# Shaping a minibinder against a DUF2188 domain-containing protein

The starting design is a 91-residue minibinder that lays its first helix across a DUF2188 domain-containing protein from Pseudonocardiaceae, with its first strand beside a target strand. All structures and outcomes here are computed, and none is measured in an experiment.

Target: MPHAPNKVIIEPITVNYTPDGPNWTITVTQGSKELKATEPGLIAARCRADQITEELEPDKHTRVVVHTLNGDPIEFTMAYLQARHGVSAAGLITQQRTNSPNYQY

Starting design: MSKITEDLPEDLIDFIVNIALALQLKAKKKGLKLKRIEIKTPFSKIVIDDKGKGKFEVYYEPIKKLSPEEQKLIEKMIERVRKALEERLKQ

Computed backbone of the complex, before any changes:
């Protein structure tokens, strides 16, 4: 199989946030690439993540980024809404109805 | 000026897209199909239905009466969510 340059990078970028003492560590992954950074707050961590993801995939129309806190996107949303806007996240997110029978058909 | 009001709608769009993308991509890796995602925000319930063939239906159910301006913002928000999901979850 001839090796052709693959210039299409459509793999999703995942930014995972973990508490790290008084700081937040982000782990940014895309395919086999992994980068880490540490910031003093969740808002600063998100800003750093935006910078890193833009460098990894400059074209915003092809950039797919998901953010998770300890692997959970709902936990990230709750923490970020609280940090940024002071919004209580009680009852914020429900995940519903997987494995639809229509899928198999 | 009212930075919270302006920033909050954009942040909500970002969060809804983020949650839906993460859940859809996780399900796809497991060979599962997420037919419906319901996201309960402090202002409304957002429903995302996978209609198949790369199409989604996104709508909201207000939790409290919304002003005409808030209603217009949420309608703009759900349209942007639908477009983002259809664009980013293409095969």
């Amino acid at each position: 199989m001839p090796h052709a340059p693959n210039k299409v990078i459509i793999e999703p970028i995942t930014v995972n946030y973990t508490p790290d003492g008084p700081n937040w560590t982000i782990t940014v992954t895309q395919g086999s690439k992994e980068l880490k950074a540490t910031e003093p707050g969740l808002i600063a961590a998100r800003c750093r993540a935006d910078q890193i993801t833009e460098e990894l995939e400059p074209d915003k129309h092809t950039r797919v980024v998901v953010h998770t806190l300890n692997g959970d996107p709902i936990e990230f949303t709750m923490a970020y809404l609280q940090a940024r806007h002071g919004v209580s996240a009680a009852g914020l997110i429900t995940q519903q109805r997987t494995n639809s029978p229509n899928y198999q058909y | 000026m009212s930075k919270i009001t302006e920033d909050l709608p954009e942040d909500l769009i970002d969060f809804i897209v983020n949650i839906a993308l993460a859940l859809q991509l996780k399900a796809k890796k497991k060979g599962l199909k997420l037919k419906r995602i319901e996201i309960k925000t402090p202002f409304s319930k957002i429903v995302i239905d996978d209609k198949g063939k790369g199409k989604f239906e996104v709508y909201y159910e207000p939790i409290k009466k919304l002003s005409p301006e808030e209603q217009k913002l949420i309608e703009k928000m759900i349209e942007r969510v639908r477009k983002a999901l259809e664009e980013r979850l293409k095969q």

On the binder's first helix, Asp7 and Asp11 form salt bridges with target Arg84, and Phe15 rests against target Thr77, Tyr80 and Leu81. Further along, Asn18 hydrogen-bonds to the backbone of target His67, while Ile19, Ala22 and Leu25 meet mostly nonpolar target residues.

## Step 1: Ile4→Pro + Leu21→Phe + Glu38→His + Ile39→Asp

This variant ranks far worse than the start. It cannot be placed reliably, so its contacts are unknown. Proline may disturb the first helix, and aspartate puts a charge where isoleucine grazed target Ile93 and Thr94, but no single change can be blamed.

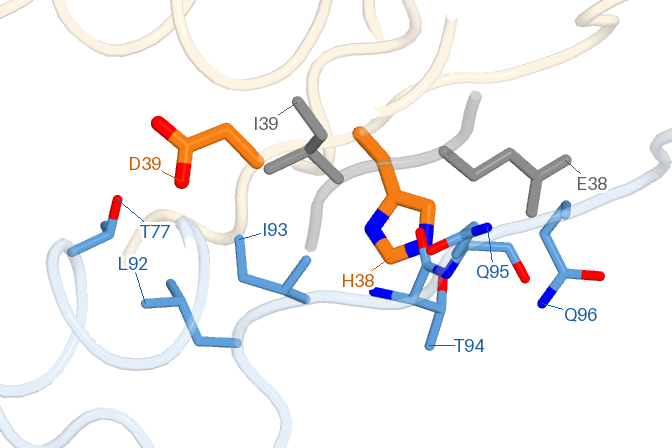
Glu38→His + Ile39→Asp overlaid on the earlier pose, with old side chains gray, new ones orange and target residues, including Ile93 to Gln96, blue. Here and below, any dashes link polar atoms that lie close in one sampled model; the discussion ignores those that don't recur across predictions.

## Step 2: Asp7→Glu + Asn18→Phe

Predicted binding is greatly reduced, and the pose becomes uncertain. Glutamate keeps the charge that paired with target Arg84, whereas phenylalanine cannot make asparagine's hydrogen bond to target His67. That makes position 18 the likelier culprit.

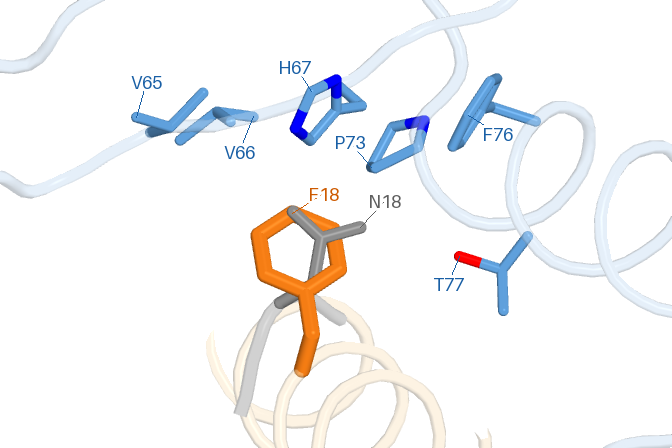
Asn18→Phe near target Val66, His67 and Thr77.

## Step 3: Glu87→Trp

Predicted binding is essentially unchanged. On the binder's second helix, tryptophan leans on target His61, which glutamate only brushed, while binder Ile19 loses touch with target Ile93. The starting design stays.

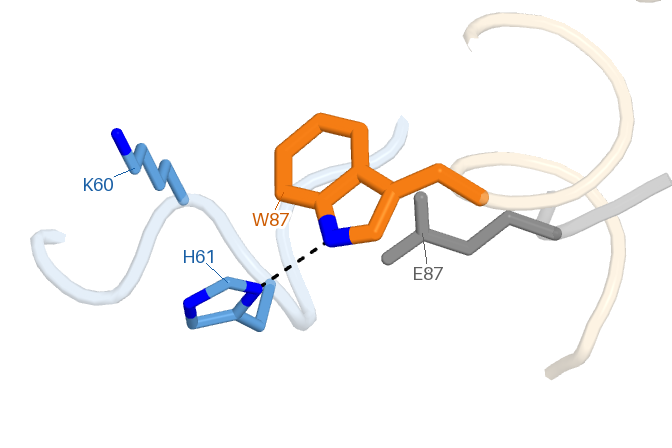
Glu87→Trp beside target Lys60 and His61.

## Step 4: Leu21→Gln + Leu23→Glu + Leu34→Ala + Glu87→Leu

The design ranks worse, with no dependable pose. Three leucines become polar or small, including Leu34, which lay against target Thr98. Losing that much nonpolar surface could weaken either the interface or the binder's fold.

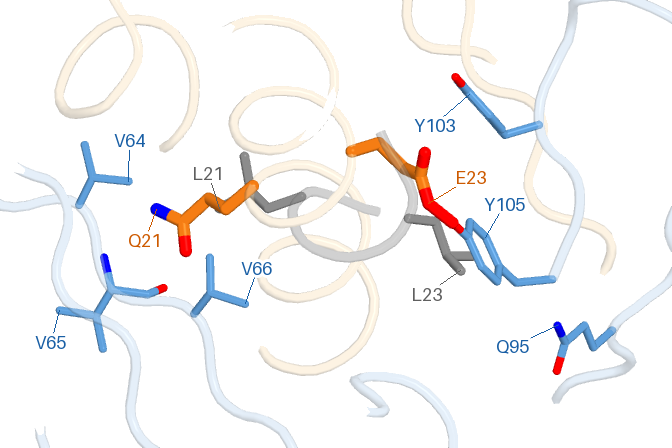
Leu21→Gln + Leu23→Glu with target Val64 to Val66 and Gln95.

## Step 5: Asp14→Asn + Leu21→His

The predicted effect is strongly negative, and the binder finds no clear position. Asp14 sat at the fringe of target Arg46, and Leu21 skimmed target Val64 to Val66. Removing a charge near arginine or bringing a polar ring to the valines might each be costly.

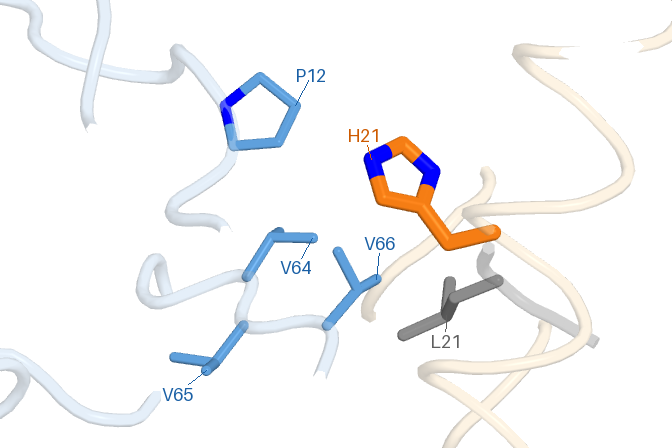
Leu21→His overlaid on the earlier pose, near target Pro12 and Val64 to Val66.

## Step 6: Phe15→Tyr + Leu34→Glu

This pair is predicted to bind much more weakly, and its placement is unresolved. Tyrosine adds a hydroxyl to a ring already against target Thr77, Tyr80 and Leu81, perhaps crowding it. Glutamate replaces the nonpolar contact with target Thr98, another possible cost.

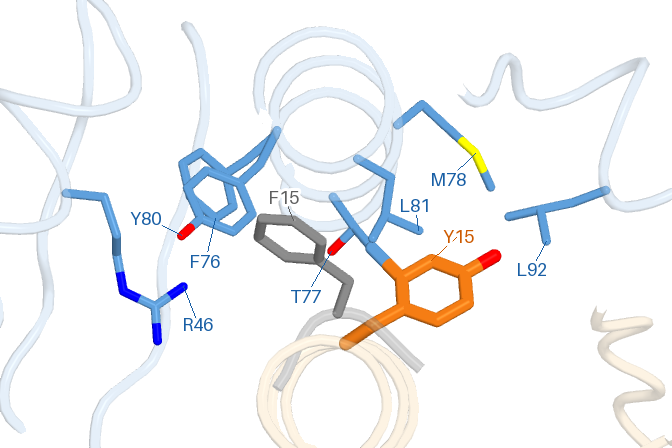
Phe15→Tyr among target Phe76, Thr77, Tyr80 and Leu81.

## Step 7: Lys33→Phe + Lys40→Arg

Predicted binding is improved, and this becomes the best design so far. Both lysines made only glancing contacts. Now loop residue Phe33 meets target Tyr103, and strand residue Arg40 hydrogen-bonds to target Gln95. Binder Ile4 also gains a backbone hydrogen bond to target His85, though Ile19 leaves target Ile93. Either the aromatic pairing or arginine's broader bonding group could supply the gain.

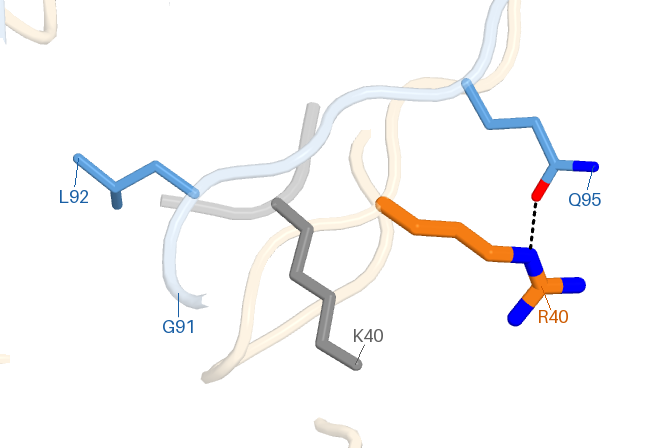
Lys40→Arg with target Gly91, Leu92 and Gln95.

## Step 8: Leu12→Ile + Leu32→Glu

The variant ranks worse than the step 7 design. Isoleucine gives up leucine's contact with target Leu81, and neighboring binder Phe15 loses target Phe76. Glu32 only skirts target Ser100 and Tyr103, apparently offering little in return.

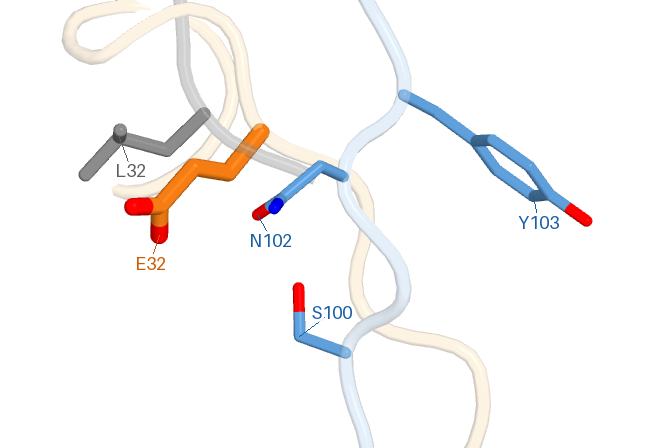
Leu32→Glu near target Ser100, Asn102 and Tyr103.

## Step 9: Leu25→Ile

This single change is predicted to bind more tightly and is carried forward. Both side chains rest on target Pro12, so isoleucine's branching may simply fit better. The contacts show no clear cause, and binder Phe15 even loses target Phe76 again.

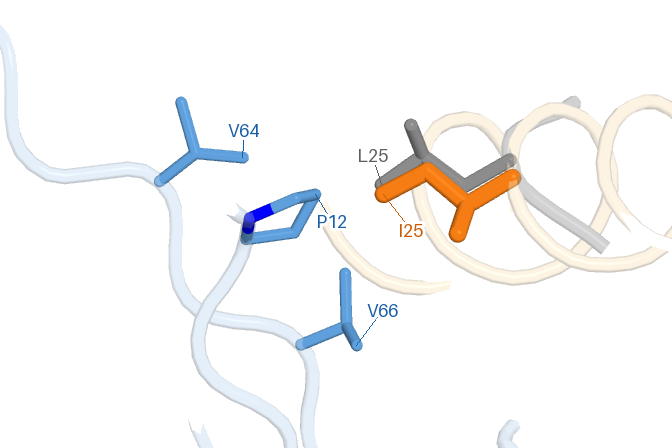
Leu25→Ile with target Pro12, Val64 and Val66.

## Step 10: Ile19→Leu + Arg36→Gln

The pair ranks far worse than the best design so far. Leu19 keeps target Pro73 and Ile74 but trades Thr77 for Thr94. Gln36 gains hydrogen bonds to target Arg97, where arginine only grazed Thr98. Meanwhile binder Leu23 leaves target Pro73 and binder Arg88 leaves target Val64, suggesting that the helices sit less well.

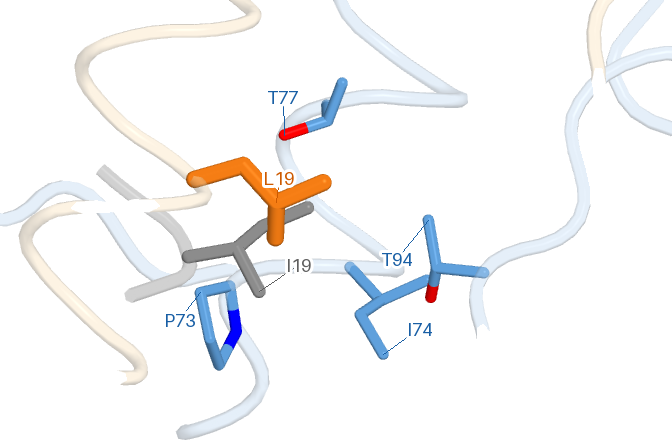
Ile19→Leu among target Pro73, Ile74, Thr77 and Thr94.

## Step 11: Ile4→Leu + Glu10→Asp + Arg36→Glu + Glu86→Asp

Predicted binding falls sharply. Glu36 makes a salt bridge and a backbone hydrogen bond with target Arg97, but Leu4 abandons target Arg84 and His85, and binder Ala22 and Leu23 lose target Val66 and Pro73, respectively. Positions 10 and 86 make no lasting contact either way. The new charge pair seemingly cannot offset a loosened first helix.

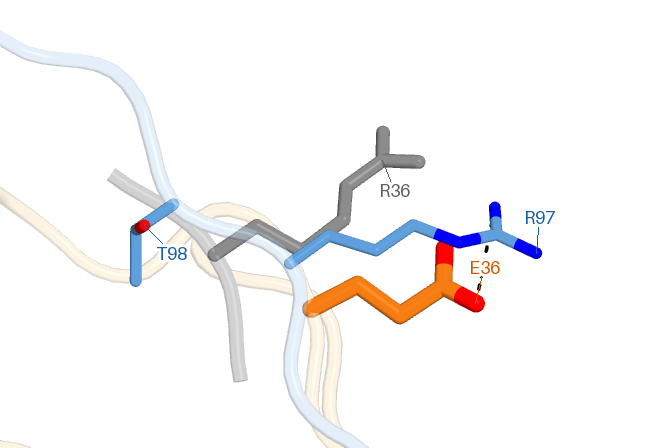
Arg36→Glu beside target Arg97 and Thr98.

## Step 12: Lys35→Asn + Ile39→Met

Here the predicted effect is large and negative. Asn35 hydrogen-bonds to target Arg97 and Asn99, where lysine had no steady partner, while position 39 remains marginal. Binder Ala22, Leu23 and Arg88 lose target Val66, Pro73 and Val64, respectively. Once more, gains on the strand accompany losses on the helices.

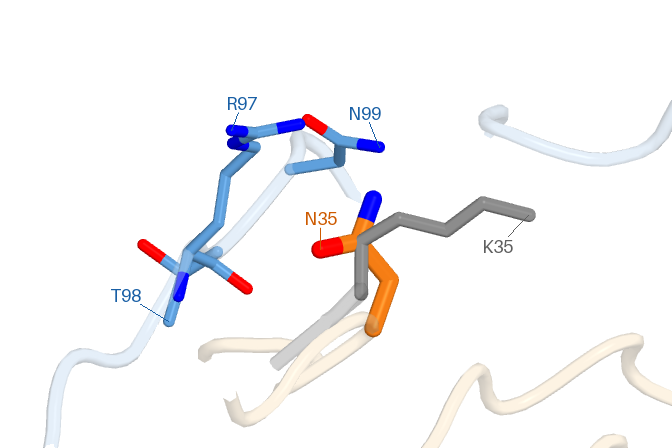
Lys35→Asn near target Arg97 to Asn99, with the old binder overlaid on the new pose.

## Step 13: Leu89→Phe

The design is predicted to bind far more weakly. Neither residue at this second-helix position holds a target contact, yet binder Leu23 loses target Pro73. The effect is presumably indirect, perhaps through the binder's internal packing.

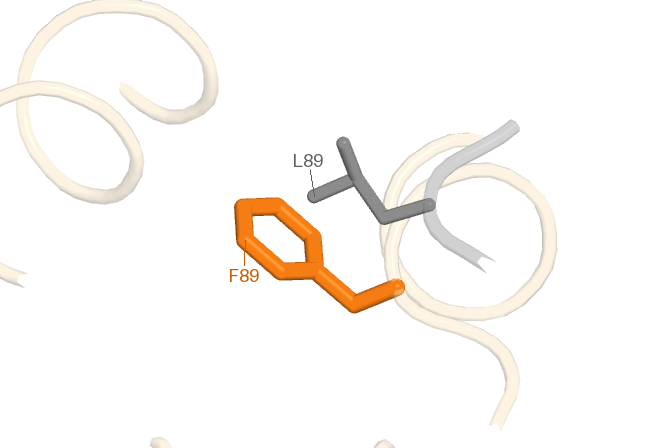
Leu89→Phe, with no target residue close enough to draw.

## Step 14: Lys26→Arg + Arg88→Lys

This exchange ranks better and becomes the best design so far. Position 26 still only brushes target Gly71. Lys88 keeps the contact with target Val64 and adds hydrogen bonds to the backbone of target Lys60 and Arg63. Its compact amino group may suit those carbonyls, though the two changes are not separated.

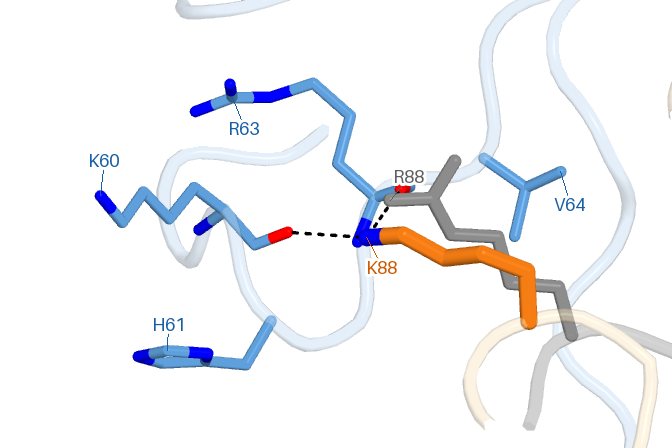
Arg88→Lys with target Lys60, His61, Arg63 and Val64.

## Step 15: Phe15→Gly + Leu32→Ile + Leu89→Phe + Lys90→Asn

Predicted binding is improved, and all four changes are kept. Glycine surrenders the ring's contacts with target Phe76, Tyr80 and Leu81, but its backbone hydrogen-bonds to target Thr77, as does binder Asn18. Removing bulk may let the helix settle closer. Ile32 reaches target Thr98, where leucine only grazed Ser100, and binder Ile39 meets target Thr94.

There are losses too: binder Ile19 leaves target Pro73, and Lys88 drops its new hydrogen bonds. Positions 89 and 90 remain out of contact. Phe89, unfavorable alone, is at least tolerated in this setting.

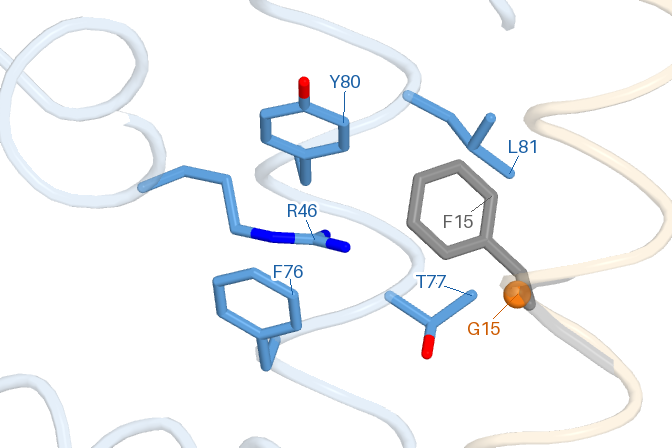
Phe15→Gly with target Phe76, Thr77, Tyr80 and Leu81.

## Step 16: Asp11→Glu + Leu12→Glu + Leu21→Met + Leu23→Arg

The variant ranks far worse than the step 15 design and adopts a different pose. Glu11 still pairs with target Arg84 and His85, and Met21 lies more fully against target Val64. However, Glu12 presses a charge against target Leu81, and Arg23 loses leucine's hold on target Pro73 and Gln96. Charges at these two nonpolar positions are a plausible cause.

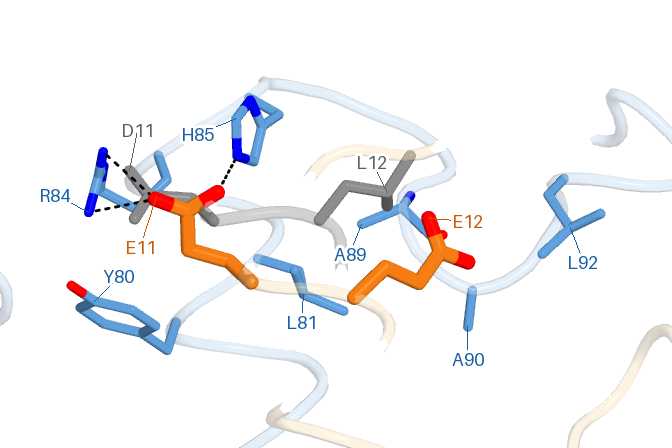
Asp11→Glu + Leu12→Glu near target Leu81, Arg84 and His85.

## Step 17: Arg26→Leu + Arg40→Lys

Predicted binding is reduced, and the pose shifts. Position 26 stays peripheral near target Gly71, while Lys40 loses the backbone hydrogen bond Arg40 made with target Ile93. Binder Lys35 likewise loses its bond to target Arg97. Despite new contacts with target Leu92, Arg97 and Thr98, the strand pairing appears to fray.

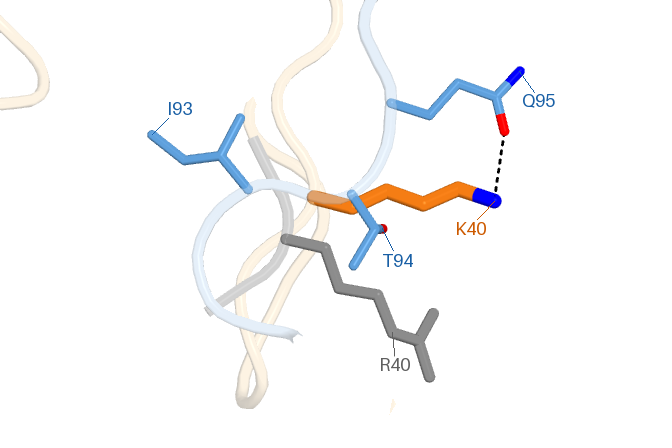
Arg40→Lys beside target Ile93, Thr94 and Gln95.

## What this target wants from a binder

The best design overall comes from step 15 and includes the changes from steps 7, 9 and 14. It ranks far better than the start, with a confidently predicted interface.

Final design: MSKITEDLPEDLIDGIVNIALALQIRAKKKGIFLKRIEIRTPFSKIVIDDKGKGKFEVYYEPIKKLSPEEQKLIEKMIERVRKALEEKFNQ

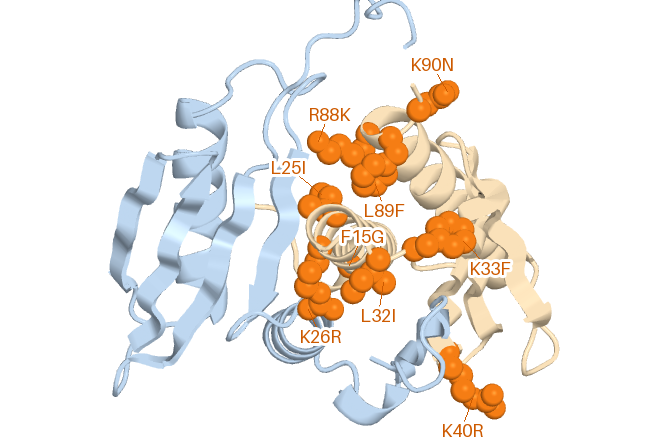
The final complex, with the target pale blue, the binder pale orange and side chains that differ from the start as orange spheres.

The predictions favor a closely seated first helix. At one end, binder Asp7 and Asp11 supply acids for target Arg84, with Ile4 and Leu8 against target His85. In the middle, binder Gly15 leaves room at target Thr77, and polar Asn18 bonds to both Thr77 and His67. Beyond that, binder Ile19, Ala22, Leu23 and Ile25 provide aliphatic surface for target Ile74, Val66, Pro73 and Pro12.

They also favor strand pairing, with the backbones of binder Lys35, Arg36, Glu38 and Arg40 bonded to target Ile93, Gln95 and Arg97. Nonpolar binder residues 32 to 34 cover the nearby stretch from target Gln96 to Asn99.

Designs with charges at binder positions 12, 23, 32, 34 or 39, a ring at 18, or any tested replacement of Leu21 rank worse, although these changes always come with others. Above all, the predictions disfavor gaining polar contacts around target Arg97 while losing the first helix's contacts with target Val66 and Pro73.